The site on this DUF892 family protein from Actinomycetes poses a problem of mixed chemistry. Its helices expose methionine, leucine and alanine side chains beside arginines, glutamates and a proline-containing loop. A binder has to cover the greasy surface without stripping water from charged groups and leaving them unpaired.

Target sequence: MTRDLVSTYAMAHLMAAHTGVAMCRAASSRHEGSSWGAELVALTAEIEADRASLEQIVRTTGRHPGSVPQRAARYALEGVGHLSGVLHWPTELASLAELEKLRGGVSAKAVGWEILLAAATHDHRLSRVDLEELLERAHDQSHRLHTIHLQMAQVLFNSP

Starting design, a minibinder of 85 residues: LSERDLKDFVKFFTDWLEWLIEHLKDSDDPAERKEIKENIREVKQILLIVMKKLEKAVGGNASPEVKKALKEGEKAAKEAEKALQ

Predicted starting complex, target first:
């Protein structure tokens, strides 16, 4: 087989990780000074570190990268620039929509770790211990984003 | 996209292009080589687009890190052109 499917899968998720980092950086900048701003900065740093871990996984497995759909790569770059789901919302709801997309991205990252863990059963290029730690961190990030999201909703819907 | 995000994308596509070029050097199968060359062409095109966006975003006030990323991206694109000949 000329294509390394594990490496291809990891590469696709690395593309998504760059988009996720961009989104989280934008969110932390937008919410600087809010009661949840420091938490978003901390989450951004963690998500940047998770991307670095995924970069290492791709480097370790990536001697024979398969084709990554180039339309998906271009779409991801344009999608982040648009933040198109957020841009369609009224301004007052944009922060809620932004957090919805961040939560979705972290959930997709967790799925990525789970699938790589399944591959690690037979692919010794993958560290099960490292992937288990990354998965646990993704679940923690999801819970923290969930808390922030509800806080934003309370502030928005309970404003005078 | 911020300047930092664009720099990160330039590094990502530069690394991807470099991996494809190295893979091409290691391949002896004509069908595989054709597929790799097609991927090199496409990734190079995306890299050049992202580099142009980064150049526009910095407007001549590039940090040392951005200058390095653009230089490495340009080098990788030139190597890709040679590999496609």
């Amino acid at each position: 087989m000329t294509r390394d499917l594990v490496s291809t899968y990891a590469m696709a998720h690395l593309m998504a990780a760059h988009t996720g980092v961009a989104m989280c950086r934008a969110a932390s900048s937008r919410h600087e000074g809010s009661s949840w701003g420091a938490e978003l900065v901390a989450l951004t740093a963690e998500i940047e570190a998770d991307r670095a871990s995924l970069e290492q996984i791709v480097r370790t497995t990536g001697r024979h990268p398969g084709s990554v759909p180039q339309r998906a790569a271009r779409y991801a770059l344009e999608g982040v620039g648009h933040l198109s789901g957020v841009l369609h919302w009224p301004t007052e709801l944009a922060s809620l929509a932004e957090l919805e997309k961040l939560r979705g991205g972290v959930s997709a990252k967790a799925v990525g770790w789970e699938i790589l863990l399944a591959a690690a059963t037979h692919d010794h290029r993958l560290s099960r211990v490292d992937l288990e730690e990354l998965l646990e961190r993704a679940h923690d990030q999801s819970h923290r984003l969930h808390t922030i999201h509800l806080q934003m909703a309370q502030v928005l819907f309970n404003s005078p | 996209l911020s300047e930092r995000d664009l720099k990160d994308f330039v590094k990502f596509f530069t690394d991807w292009l470099e991996w494809l070029i190295e893979h091409l050097k290691d391949s002896d199968d004509p069908a595989e080589r054709k597929e790799i060359k097609e991927n090199i062409r496409e990734v190079k095109q995306i890299l050049l687009i992202v580099m142009k966006k980064l150049e526009k975003a910095v407007g001549g006030n590039a940090s040392p890190e951005v200058k390095k990323a653009l230089k490495e991206g340009e080098k990788a694109a030139k190597e890709a052109e040679k590999a496609l000949q």

All structures here are modeled, and every effect on binding is a prediction drawn from them, not a measurement.

At the start, the binder's first helix lays F9, F12, F13, W16 and W19 across a surface that includes target M11, M15 and H18. Its second helix meets target S67, Q70 and L77.

## Candidate 1: F9→Q

When F9→Q is modeled, the complex is destabilized relative to the starting design. Binder F9, in the first helix, rests against target H18, while the glutamine variant has no reliable placement. A flexible, polar amide is probably a poor substitute for a flat ring against histidine. F9 stays.

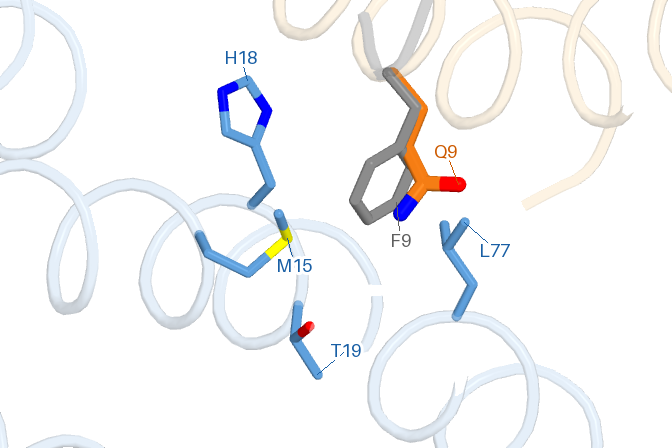
F9→Q laid onto the earlier pose, with the old side chain gray, the new one orange and target M15, H18, T19 and L77 blue. These views use one predicted model apiece and draw its polar contacts as dashes; the discussion ignores those that don't recur across predictions.

## Candidate 2: V50→A

V50→A yields a binder predicted to grip the target more firmly than the starting design. Alanine keeps valine's contact from the second helix to target L77. Elsewhere, binder I46 gains target A73 and binder W19 gains target G62, suggesting that the smaller side chain lets the helices settle closer. A50 is carried forward.

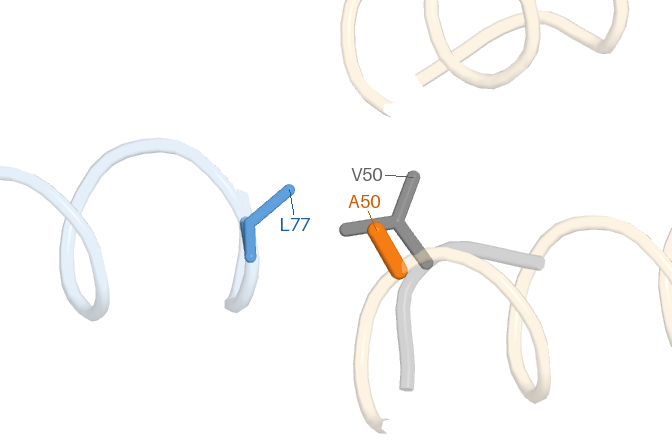
V50→A beside target L77.

## Candidate 3: N39→A + K53→E

The N39→A + K53→E change badly hurts predicted binding. In the second helix, N39 only grazes target S67 and K53 lies against target L77; afterward the binder's position is uncertain. Glutamate may cover leucine less well than lysine's long hydrocarbon stem does, but the two effects cannot be separated. Neither replacement is kept.

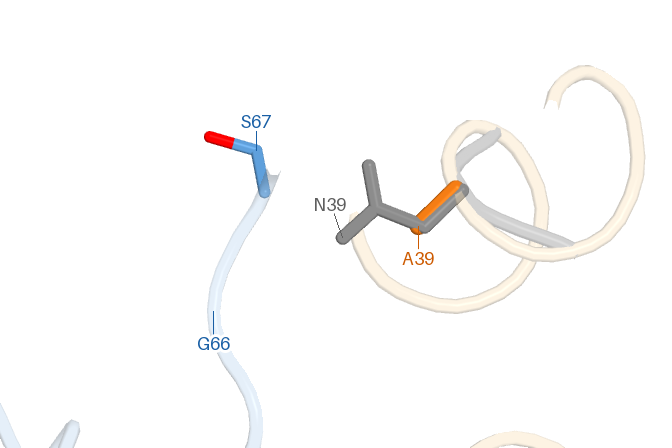
N39→A on the earlier pose, near target G66 and S67.

## Candidate 4: W19→I

With W19→I applied, binding is expected to be greatly reduced. Binder W19 reaches from the first helix across target M11, V58, G62, R63 and P65. The variant finds no convincing fit, plausibly because compact isoleucine cannot bridge helices and loop as the broad indole does. W19 stays.

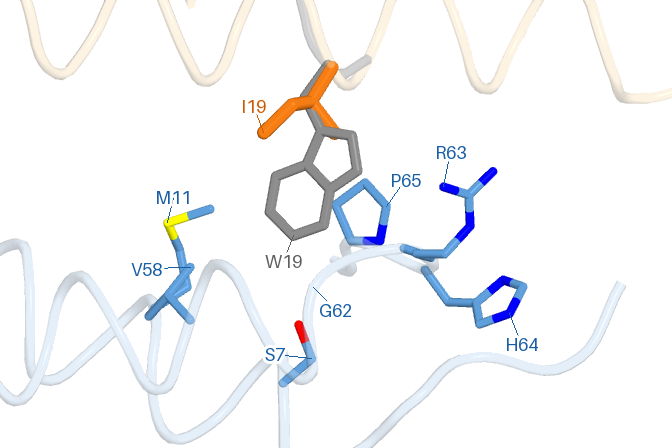
W19→I on the earlier pose, among target M11, V58, G62, R63 and P65.

## Candidate 5: E42→N

When E42→N is modeled, the complex is strongly destabilized. Binder E42, in the second helix, lies against target Q70 and hydrogen-bonds to it. Asparagine is shorter and uncharged and may fail to reach this partner, though the variant's structure is too uncertain to confirm that. E42 stays.

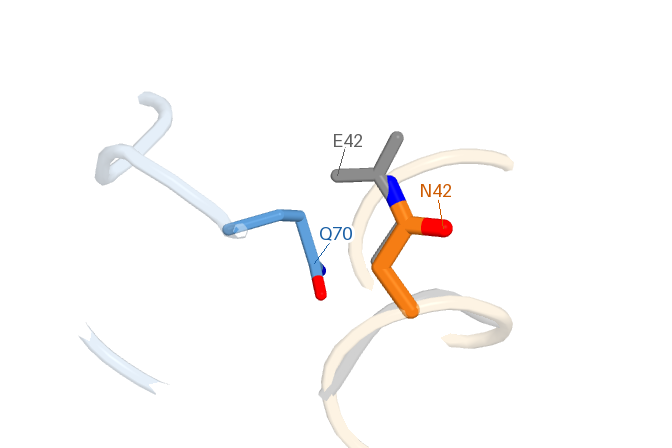
E42→N on the earlier pose, beside target Q70.

## Candidate 6: F13→W + E35→A

F13→W + E35→A yields a binder predicted to grip far less firmly than the best design so far. Binder F13 sits against target A73 and L77, while E35, in the second helix, has no lasting partner. No dependable arrangement emerges for the variant. Tryptophan may crowd the space that phenylalanine fills, but the alanine could also contribute. Both are dropped.

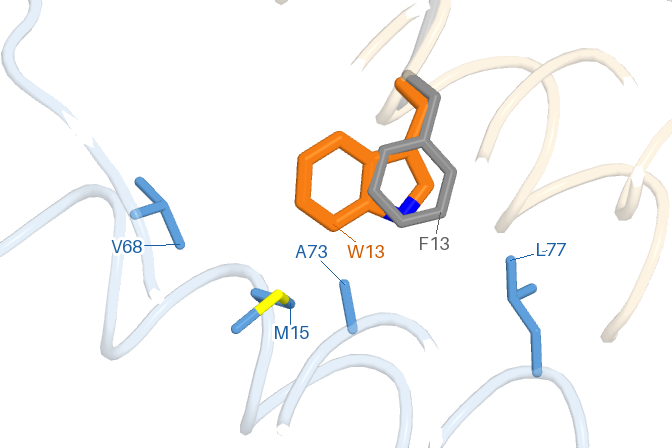
F13→W on the earlier pose, among target M15, V68, A73 and L77.

## Candidate 7: D5→Q

The D5→Q change sharply hurts computed binding. Early in the first helix, D5 touches target A22 and forms a salt bridge with target R25. Neutral glutamine cannot supply that charge pairing, which may explain why the variant has no clear docking position. D5 stays.

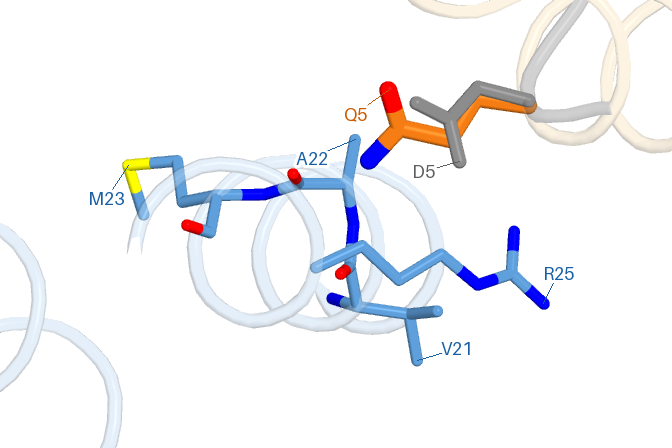
D5→Q on the earlier pose, near target A22 and R25.

## Candidate 8: D15→M

With D15→M applied, predicted binding is enhanced. Binder D15, in the first helix, pairs with target R59 in the starting design but has no consistent contact in the best design so far. Methionine reaches target M11, apparently turning an idle charge into an extension of the nonpolar interface. The replacement is carried forward with A50.

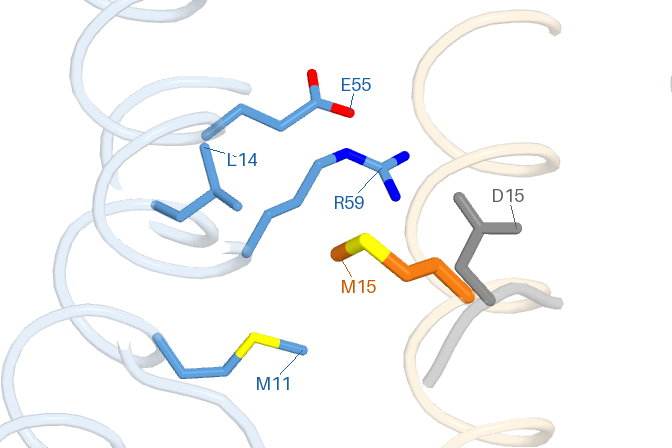
D15→M among target M11, L14, E55 and R59.

## Candidate 9: H23→W

When H23→W is modeled, the complex is greatly destabilized. Binder H23, in the first helix, both touches and hydrogen-bonds to target H64. The variant cannot be placed with confidence; the larger ring may fit this loop less well than histidine. H23 stays.

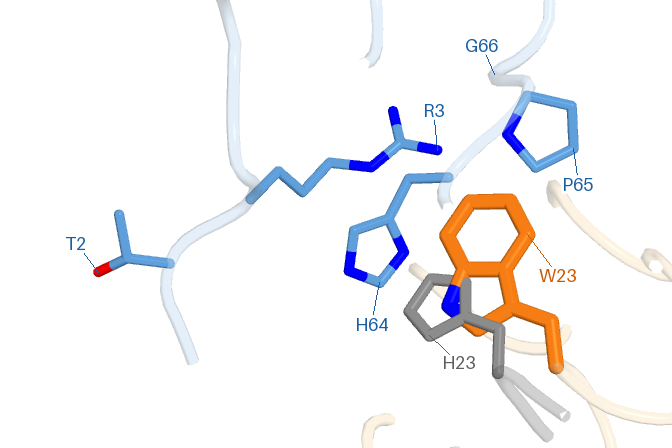
H23→W near target T2, R3, H64, P65 and G66.

## Candidate 10: N39→W

N39→W yields a binder expected to hold the target much less firmly than the best design so far. Binder N39 now rests on target S67, whereas the tryptophan variant has no well-defined binding mode. A bulky ring probably suits this small, polar loop residue poorly. The replacement is dropped.

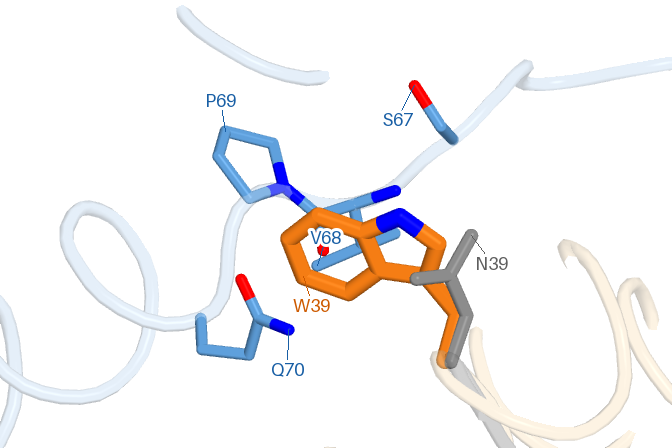
N39→W on the earlier pose, beside target S67, V68, P69 and Q70.

## Candidate 11: L20→E + N39→D

The L20→E + N39→D change helps predicted binding. In the first helix, L20 has no regular target contact, but E20 reaches target P65. Binder D39, about the size of asparagine, stays on target S67.

Elsewhere, binder F13 gains target M15, binder W16 gains target P65, and binder E32 hydrogen-bonds to the backbone of target T2. The benefit may come from better seating along the loop, though neither replacement can be credited alone. Both are carried forward.

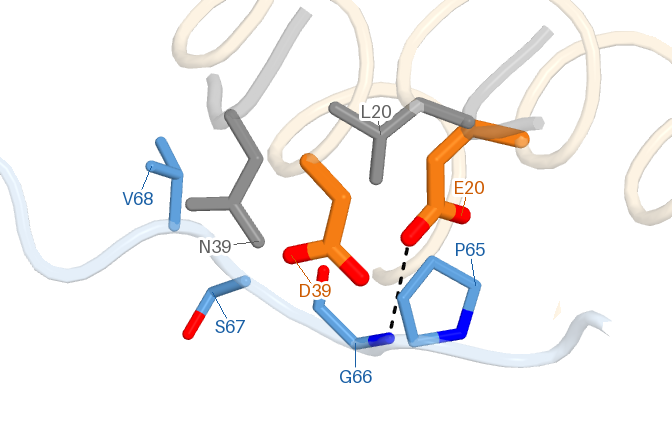
L20→E + N39→D along target P65, G66, S67 and V68.

## Candidate 12: H23→W

With H23→W applied to this updated design, binding is predicted to be reduced. Binder H23 touches target H64, and tryptophan keeps that contact while adding target T2 and R3. Binder M15 and W16 gain target R59 and S67, respectively.

However, binder E32 loses its hydrogen bond to the target T2 backbone, and binder V43 leaves target V68. The larger ring seems to win contacts at the expense of the surrounding fit. H23 stays.

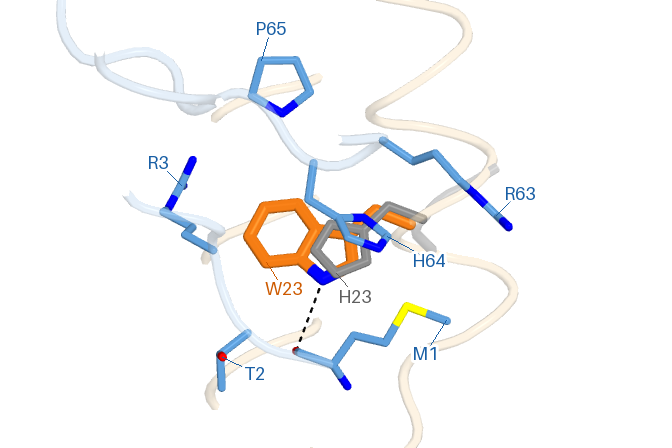
H23→W among target M1, T2, R3, R63, H64 and P65.

## Candidate 13: I46→Y

When I46→Y is modeled, the complex is destabilized. Tyrosine keeps this second-helix position against target Q70 and A73 and adds a hydrogen bond to the Q70 backbone. Binder L1 also gains target V80, and binder M15 gains target E55 and R59.

Along the second helix, though, E32 loses its bond to the target T2 backbone, V43 loses target V68, and A50 loses target L77. The ring may be wedging that helix away. I46 stays.

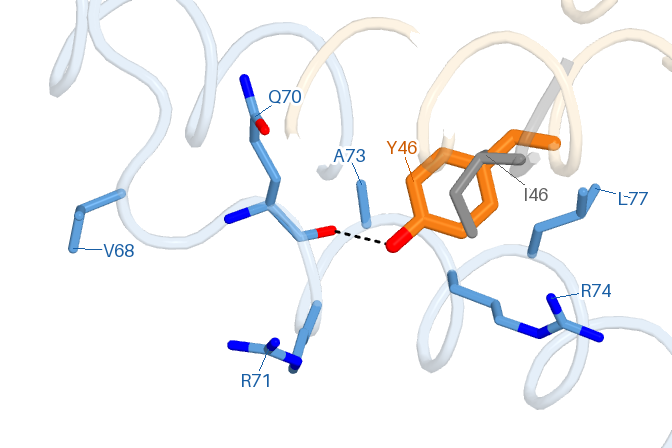
I46→Y near target V68, Q70, A73, R74 and L77.

## Candidate 14: H23→W + L54→A

H23→W + L54→A yields a binder computed to grip far less firmly than the best design so far. Beforehand, binder H23 touches target H64 and second-helix L54 has no persistent target contact; afterward no trustworthy arrangement appears. Tryptophan is already unfavorable alone. Alanine might also loosen the binder's own packing, but the interface contacts do not explain its part. Both are dropped.

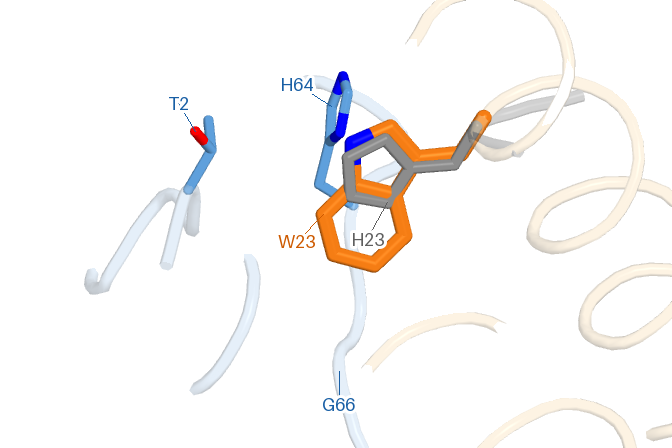
H23→W on the earlier pose, near target T2, H64 and G66.

## Candidate 15: L1→R + A50→E

The L1→R + A50→E change hurts modeled binding. At the binder's N-terminus, L1 touches target L77 and G79, while arginine moves to target V80. Binder E50 fails to keep alanine's contact with target L77.

The binder's rings shift too: F9 trades target A76 for V80, F13 loses target A73, and W16 trades target P65 for M15 and A73. Charged groups plausibly suit the surface around target L77 poorly, but either replacement could be responsible. Neither is kept.

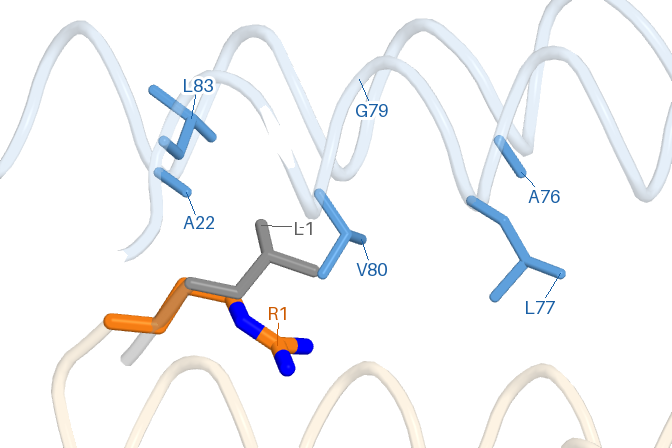
L1→R near target L77, G79 and V80.

## Candidate 16: R4→E

With R4→E applied, binding is expected to be reduced. Binder R4, in the first helix, forms a salt bridge with target E48 while lying against like-charged target R25. Glutamate reverses this, pairing with R25 but approaching E48. Since binder D5 and D8 already engage target R25, another acid may add too little to repay the lost bridge. R4 stays.

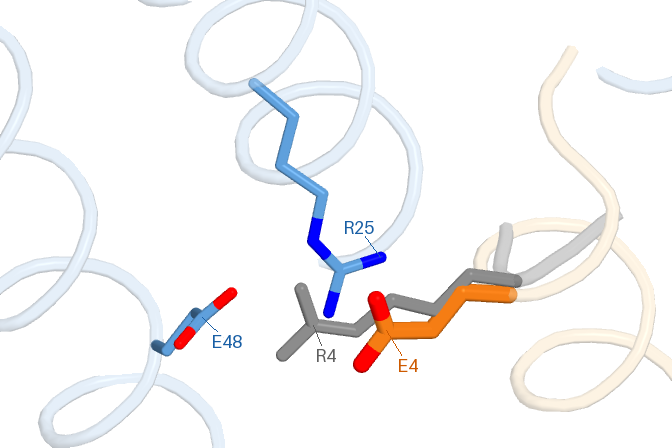
R4→E beside target R25 and E48.

## The resulting design

The best design overall is candidate 11, which carries V50→A + D15→M + L20→E + N39→D. Its predicted binding is far better than that of the starting design, and its interface is modeled with confidence.

Final sequence: LSERDLKDFVKFFTMWLEWEIEHLKDSDDPAERKEIKEDIREVKQILLIAMKKLEKAVGGNASPEVKKALKEGEKAAKEAEKALQ

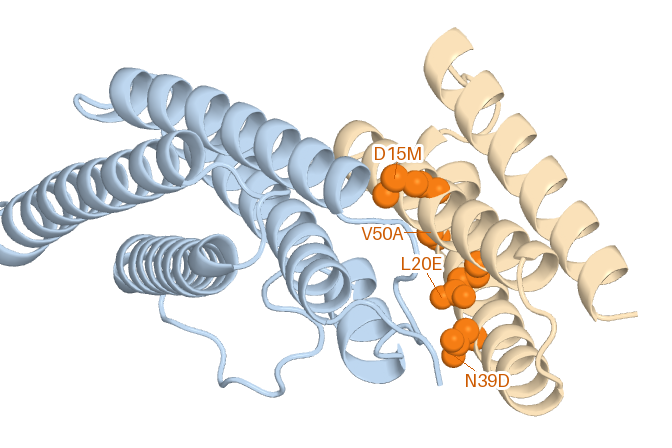
The whole final complex, with the target pale blue, the binder pale orange and side chains that differ from the start as orange spheres.

## What this target wants

The predictions favor an aromatic face on the binder's first helix. F9, F12, F13, W16 and W19 cover the surface around target M11, M15, H18 and L77, and methionine at binder position 15 extends that cover. Single replacements support the rings at positions 9 and 19, while the case for F12 and W16 rests on contacts alone.

Around this core, the models favor matched polar groups: binder D5 and D8 at target R25, with D8 also reaching target R51, binder R4 at target E48, and binder E42 at target Q70. Along the target loop they prefer binder H23, along with E20 and D39, which are supported only as a pair. The second helix does best with modest nonpolar side chains, I46 and A50, facing target A73 and L77.

The predictions argue against shrinking binder W19, shortening E42 to asparagine, neutralizing D5 or reversing the charge of R4. They also disfavor large rings at binder positions 23, 39 and 46 and, less certainly, new charges near target L77. An added contact appears worthwhile only when the rest of the interface stays seated.